Interviewer: The target is a Rotaria glutathione S-transferase C-terminal domain-containing protein: MTFQFRLYLYLLPFGMSFLRSVIRALKLGQLLARKFDLYGKLTSSIDDKDLLHGYIDGVVQCAYAARKFQNGLNSLNSLVRKSSTSFYYDQPEPTIADYFVFEAYTAARDYCRKLLPDEEDYQSLVKLKQMMRERPALANYFSKGLLFRCFTGSPKDSEYMARLATTF

The starting minibinder is: SREERRREFTRESLREFIRVARRLGSPEARRGIRTAERLLRRIDPEDIIELEDLAHEMYRASKDEEDRDFLRQFQMFLTFLFIYSQ

Here is the predicted structure of the unmutated complex.
Amino acid sequence: MTFQFRLYLYLLPFGMSFLRSVIRALKLGQLLARKFDLYGKLTSSIDDKDLLHGYIDGVVQCAYAARKFQNGLNSLNSLVRKSSTSFYYDQPEPTIADYFVFEAYTAARDYCRKLLPDEEDYQSLVKLKQMMRERPALANYFSKGLLFRCFTGSPKDSEYMARLATTF
Amino acid sequence: SREERRREFTRESLREFIRVARRLGSPEARRGIRTAERLLRRIDPEDIIELEDLAHEMYRASKDEEDRDFLRQFQMFLTFLFIYSQ
């Protein structure tokens, strides 16, 4: 314990900001999913609530990583490509996972043009983005002239995205 | 019920916003208090959007990490409140 605690303290400066950001994003996603019923429904392939919640939480974390480091978009695209509904894990309605991936891909596509993913490599994410923007409540939200804002509670993540947007 | 939990969480979040806004005292914060007080009486989509904009301006102006963290989460909560109050 004491040795492991000293090792943890030694490593903190290299990863603390990232760890805090990931933890904040996941906790916000879990809160929203619970309050707005965005963990989805059990299916024949996923019939355990804890397993489904874990899979949805996993996509939320992957979307945050893709948003911050521009990696993992291929994996996110591949995972949703398997879906018969074009939402993660065959869900008939979007879950919190779909909202987080939508924001991450929108940020990469529309705000970070020098880091812009090639659309032909991400056809399922393109479809997800289209489906989300066509939903009446989201279409209404965007008609108010607001940008769908970053999900993290980290000030650095917000400033990072703003800086990237200004370099295009 | 889930709807009851959402309503109580909404009220608590609006009250916390008011506490933060009173401490900050900016023109945006003062307008935000009035908007949040209207939302405590009646959920209205236009007030949700107005409050989200005000919270964003307060976030941009704030230097305090805890206030920024709350205001960011509050903005996201309002986005979802708008989407699911249609």

Where do they meet?

Designer: The binder's fourth helix lies against a greasy patch including target L28, L32, F36, L38 and Y99, and reaches target Y141. Its third helix meets target Y141, K144 and R149. Every structure and binding effect here is a computed best guess, not a measurement.

Interviewer: With the starting design as our template, how would a binder carrying F82->V fare?

Designer: Likely worse. F82 rests against target N140 and Y141, while the shorter valine finds no steady partner. The pose shifts, breaking binder E46's salt bridge to target K144 and binder E52's hydrogen bond to target Y141. The ring may brace that whole edge.

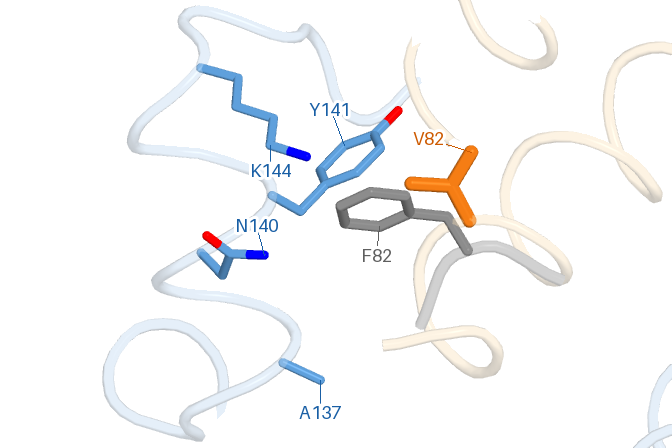
F82->V near target N140 and Y141, with the old side chain gray, the new one orange and target residues blue. These views use one predicted model apiece and draw its polar contacts as dashes; the text counts only contacts that most of the models share.

Interviewer: Does Q73->H improve affinity?

Designer: No, predicted affinity is steady, so the template stays. Both side chains lean on target L28, apparently about equally well.

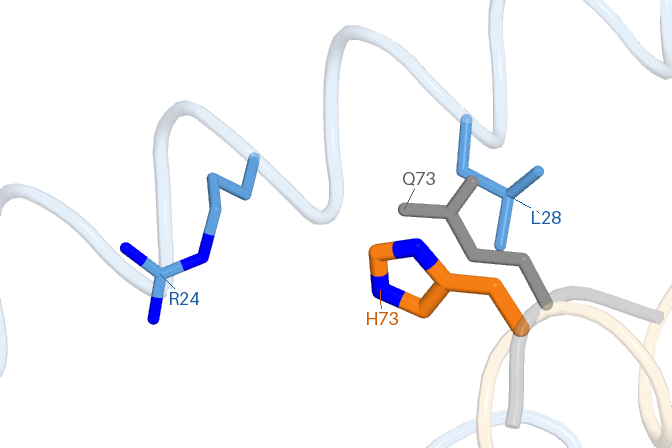
Q73->H near target R24 and L28.

Interviewer: Would I83->V hurt binding?

Designer: Likely no real effect, and it isn't kept. Valine, one carbon shorter, holds target A137 but lets go of L138, a contact that seems dispensable.

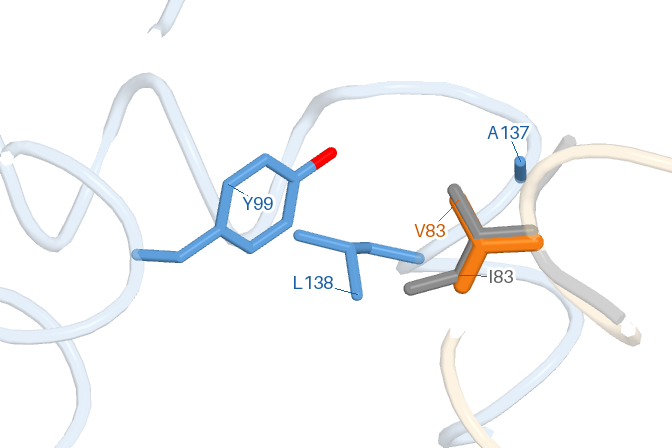
I83->V near target A137 and L138.

Interviewer: Does the mutant with E65->Y, R68->S and I83->R outperform the template?

Designer: No, it is predicted to underperform badly, with no reliable pose. In the template, E65 has no steady partner, R68 lies against target P155, and I83 against target A137 and L138. Arginine may suit that last, nonpolar spot poorly, but the substitutions can't be separated.

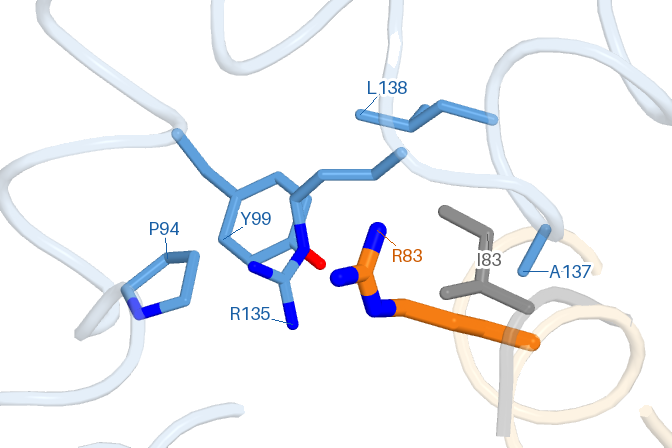
I83->R, overlaid on the template's pose, near target A137 and L138.

Interviewer: Which direction does binding move with Y59->E?

Designer: Upward, in the prediction, so this becomes the template. Y59, in the third helix, only grazes target S154 and P155, and glutamate has no steady contact. Binder R72 is no longer near the like-charged target R67, but that also happens in mutants that gain nothing, so the contacts leave this unexplained.

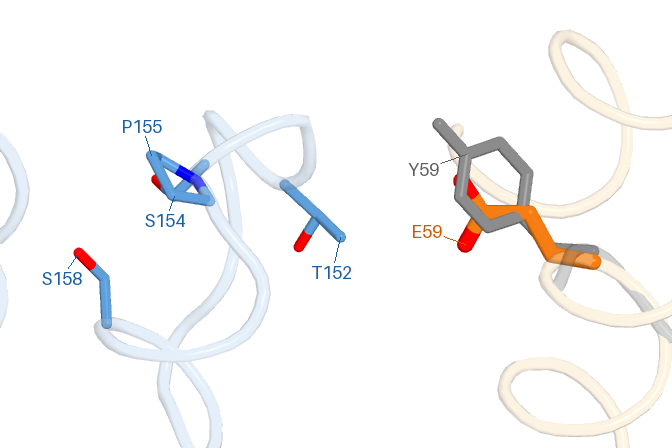
Y59->E near target S154 and P155.

Interviewer: Do R60->K, F80->Y and I83->Q together tighten or loosen the modelled complex?

Designer: They loosen it greatly, leaving no trustworthy pose. R60 only brushes the target, but F80 nestles among target L32, F36, L38, I96, Y99 and F148, with I83 on A137 and L138. Burying a hydroxyl and an amide there could be costly, though neither is tested alone.

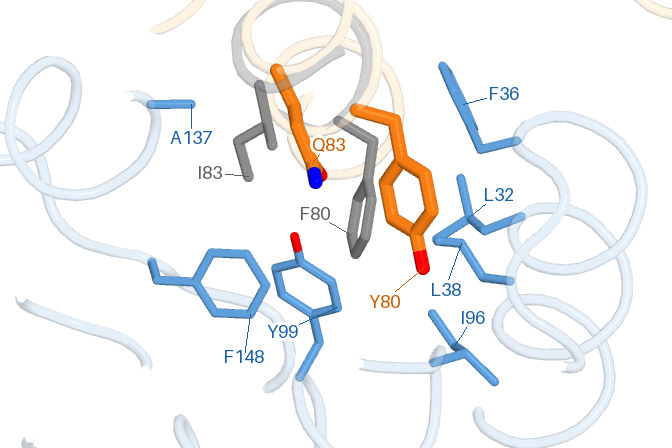
F80->Y and I83->Q, overlaid on the template's pose, near target F36, Y99 and A137.

Interviewer: How would the binder fare with H56->N?

Designer: Likely on par, so the template stands. Histidine lies against target R149, whereas asparagine just skims target S154. That ring contact seems to contribute little.

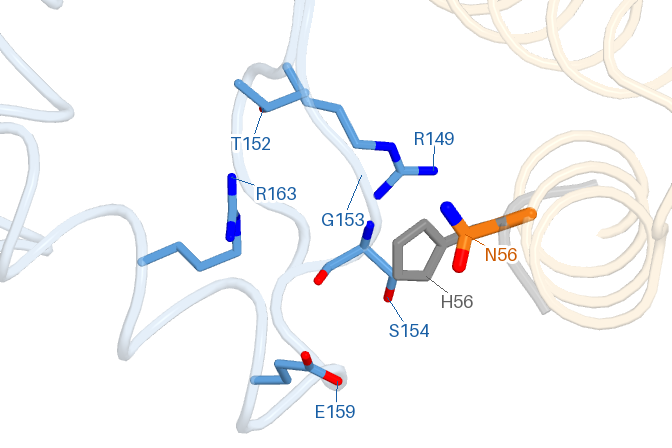
H56->N near target R149 and S154.

Interviewer: Do R72->N, Q75->W and F77->V improve affinity?

Designer: No, predicted affinity drops sharply. N72 hydrogen-bonds to the backbone of target T152 and W75 settles against target R149, where their predecessors hardly touch. But V77 loses phenylalanine's contact with target F36, the pose shifts, and binder H56 leaves R149. The new contacts may simply not repay those losses.

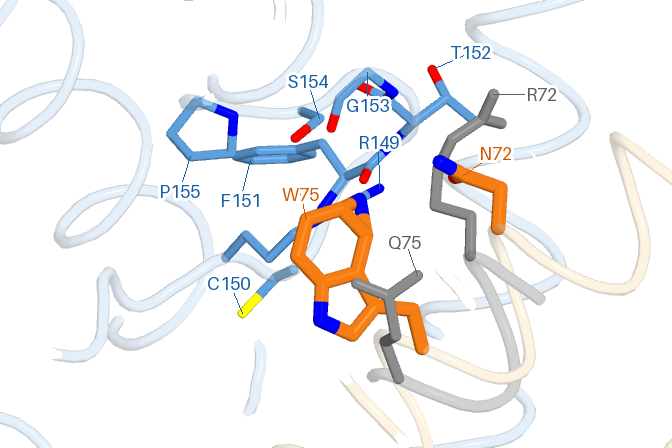
R72->N and Q75->W near target R149 and T152.

Interviewer: Would R6->I, E46->Y and R60->K hurt?

Designer: Yes, they're predicted to hurt severely, and no dependable pose emerges. In the template, R6 in the first helix touches target F36, and E46 pairs with target K144. Tyrosine can't form that salt bridge, which is one possible cause. R60 is marginal at the interface, but can't be cleared either.

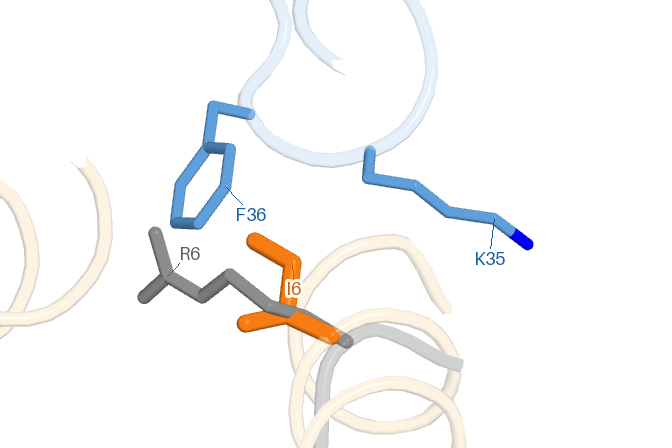
R6->I, overlaid on the template's pose, near target K35 and F36.

Interviewer: Does the mutant with F9->D, R60->L and Q73->H outperform the template?

Designer: Yes, in the prediction, and all three carry forward into the new template. F9 lies against target L31 and K35, while aspartate only grazes K35, though its charge may suit that lysine. L60 has no steady contact, and H73 stays on target L28. Binder M76 gains target R149, and binder F77 gains K35. Q73->H alone is neutral on the starting design, so the other two may matter more.

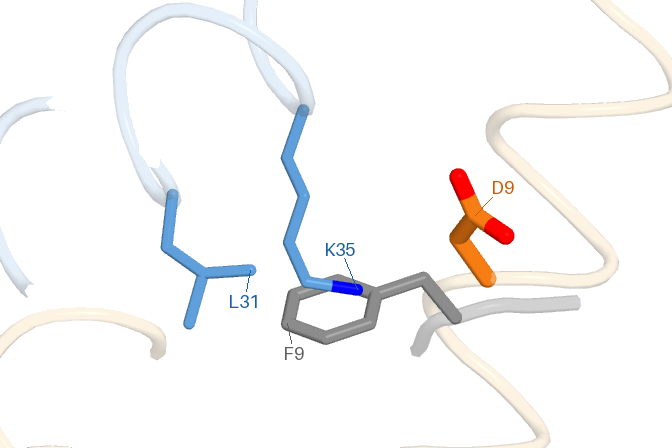
F9->D near target L31 and K35.

Interviewer: Which way does binding move with F77->L?

Designer: Downward, as modelled. Leucine still meets target K35 and F36, and binder D9 even gains a salt bridge to K35. However, binder M76 trades target R149 for F151, and binder F80 loses target C150. A flat aromatic ring probably seats this helix better.

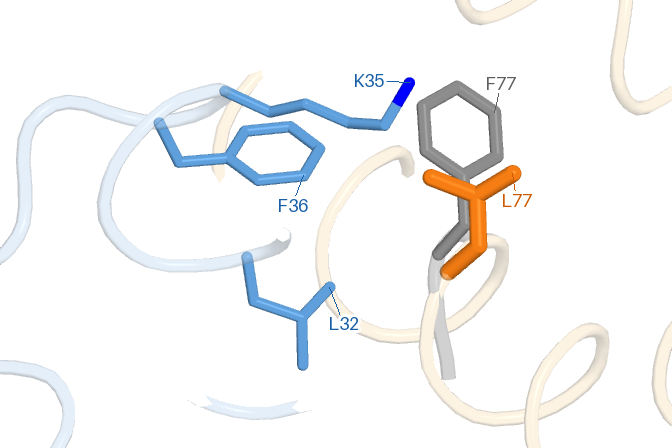
F77->L near target K35 and F36.

Interviewer: Do E52->M, H56->Q and F77->L tighten or loosen the modelled complex?

Designer: They loosen it. M52 touches target Y141 and L146 but lacks glutamate's hydrogen bond to Y141, and binder I49 slips off that tyrosine. Q56 scarcely reaches target R149, and L77 keeps target K35 without F36. Since F77->L hurts alone, the others aren't necessarily responsible.

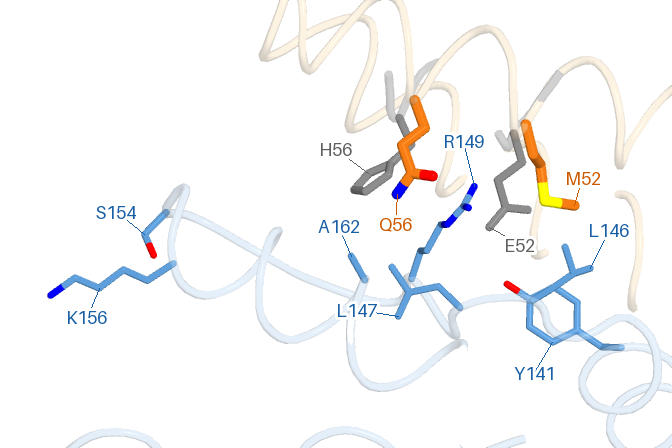
E52->M and H56->Q near target Y141, L146 and R149.

Interviewer: How would the binder fare with E28->A, E52->M and Y84->K?

Designer: Likely worse. Binder position 28, in the second helix, has no steady contact either way. M52 leaves target Y141 for P155. K84 still touches target F36 and L38, but loses tyrosine's packing and hydrogen bond with target Y99. Losing hydrogen bonds to both target tyrosines plausibly outweighs the new contacts of binder H56 and Q75.

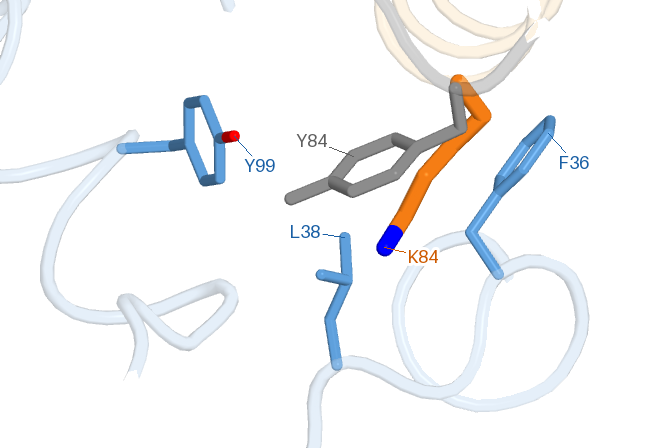
Y84->K near target F36, L38 and Y99.

Interviewer: Do E52->V, F80->V and L81->Y improve affinity?

Designer: No, predicted affinity plunges, and the binder docks differently. V52 moves from target Y141 to L32, V80 leaves the hydrophobic pocket for target E103, and position 81 goes from brushing target F36 to resting on C150. Valine is probably too small to anchor that pocket, though it isn't tested alone.

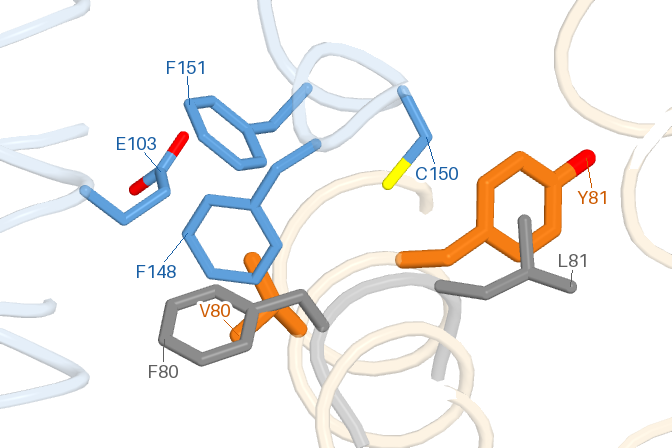
F80->V and L81->Y, with the template overlaid on the mutant's pose, near target E103 and C150.

Interviewer: Would S13->K, Q75->A and F82->M hurt?

Designer: Yes, they're predicted to hurt a lot. Position 13 is peripheral either way, but A75 gives up glutamine's hydrogen bond to target R149, and M82 keeps target Y141 while swapping N140 for K144. The pose shifts and binder E46 loses its salt bridge, echoing F82->V.

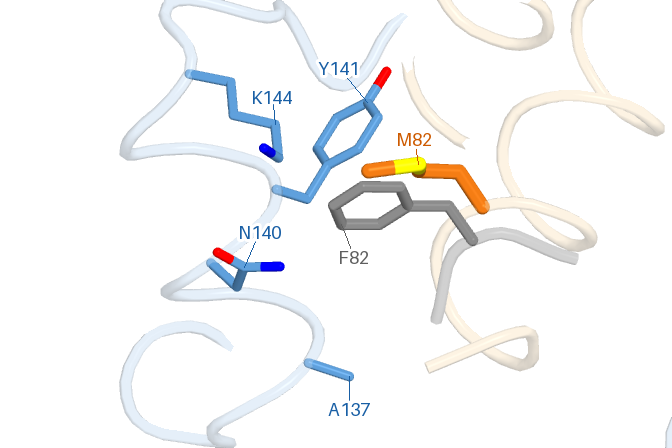
F82->M near target N140, Y141 and K144.

Interviewer: Does the mutant with R68->F, L81->I and F82->K outperform the template?

Designer: No, it is expected to fall far short. Position 68 has no steady partner before or after, and position 81 still just grazes target F36. K82 keeps target Y141 but loses N140. The pose shifts, pulling binder E46 and I49 off target K144, although binder D53 gains a salt bridge to target R149. Lysine's positive charge may be unwelcome near K144.

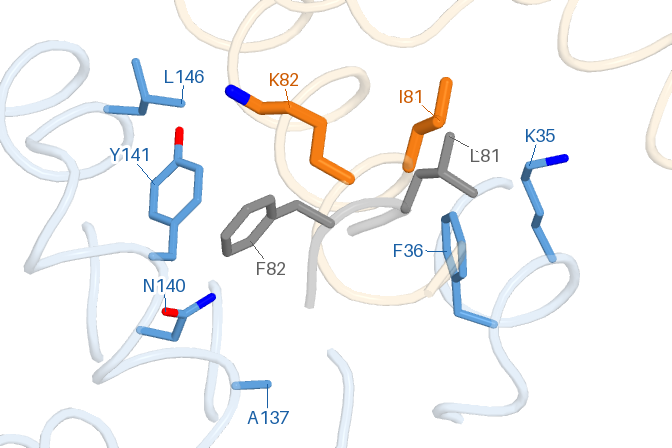
F82->K and L81->I near target F36, N140 and Y141.

Interviewer: Which direction does binding move with R72->L, H73->L and F82->M?

Designer: Steeply downward, in the prediction. L72 loses arginine's faint touch on target G153, while L73 extends from target L28 to L31 and L32. M82 holds only target Y141, and binder E46 and I49 again lose target K144. Every mutant lacking F82 shifts the pose and breaks that salt bridge, which points to the missing ring.

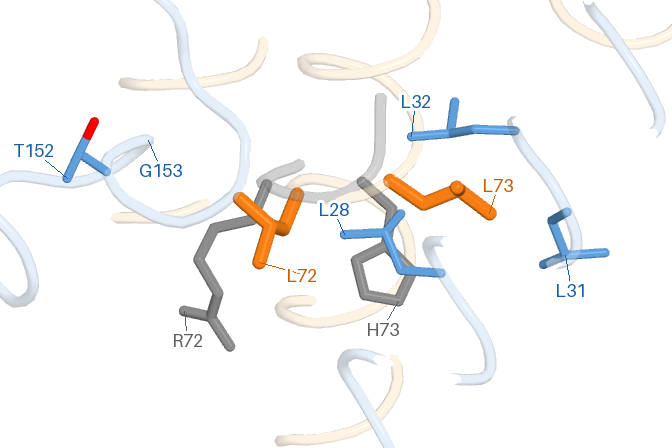
R72->L and H73->L near target L28, L31, L32 and G153.

Interviewer: Which design is best overall?

Designer: The template carrying F9->D, Y59->E, R60->L and Q73->H. It is predicted to bind far better than the start, with a confidently modelled interface: SREERRREDTRESLREFIRVARRLGSPEARRGIRTAERLLRRIDPEDIIELEDLAHEMELASKDEEDRDFLRHFQMFLTFLFIYSQ

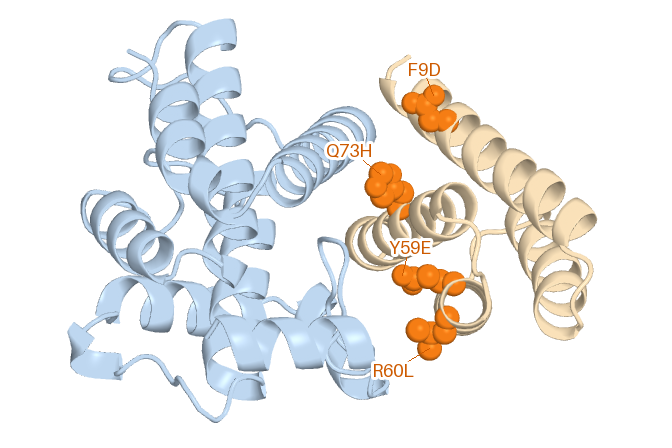
The final complex, with the target pale blue, the binder pale orange and substituted side chains as orange spheres.

Interviewer: So what does this target want from a binder?

Designer: The predictions favor an aromatic face on the fourth helix. The clearest cases are binder F82 against target N140 and Y141, and binder F77 against target K35 and F36. Combined mutants also suggest keeping F80 in the hydrophobic pocket and Y84 bonded to target Y99. Binder position 83 takes isoleucine or valine, 73 glutamine or histidine, and 56 histidine or asparagine.

On the third helix, they favor keeping E46 paired with target K144, and I49 and E52 on target Y141, though none is tested alone. The gains come with changes at the rim: glutamate at binder 59, and aspartate at 9 together with leucine at 60. Avoid trading the core rings for aliphatic or charged side chains, and be wary of polar groups at binder 80 and 83.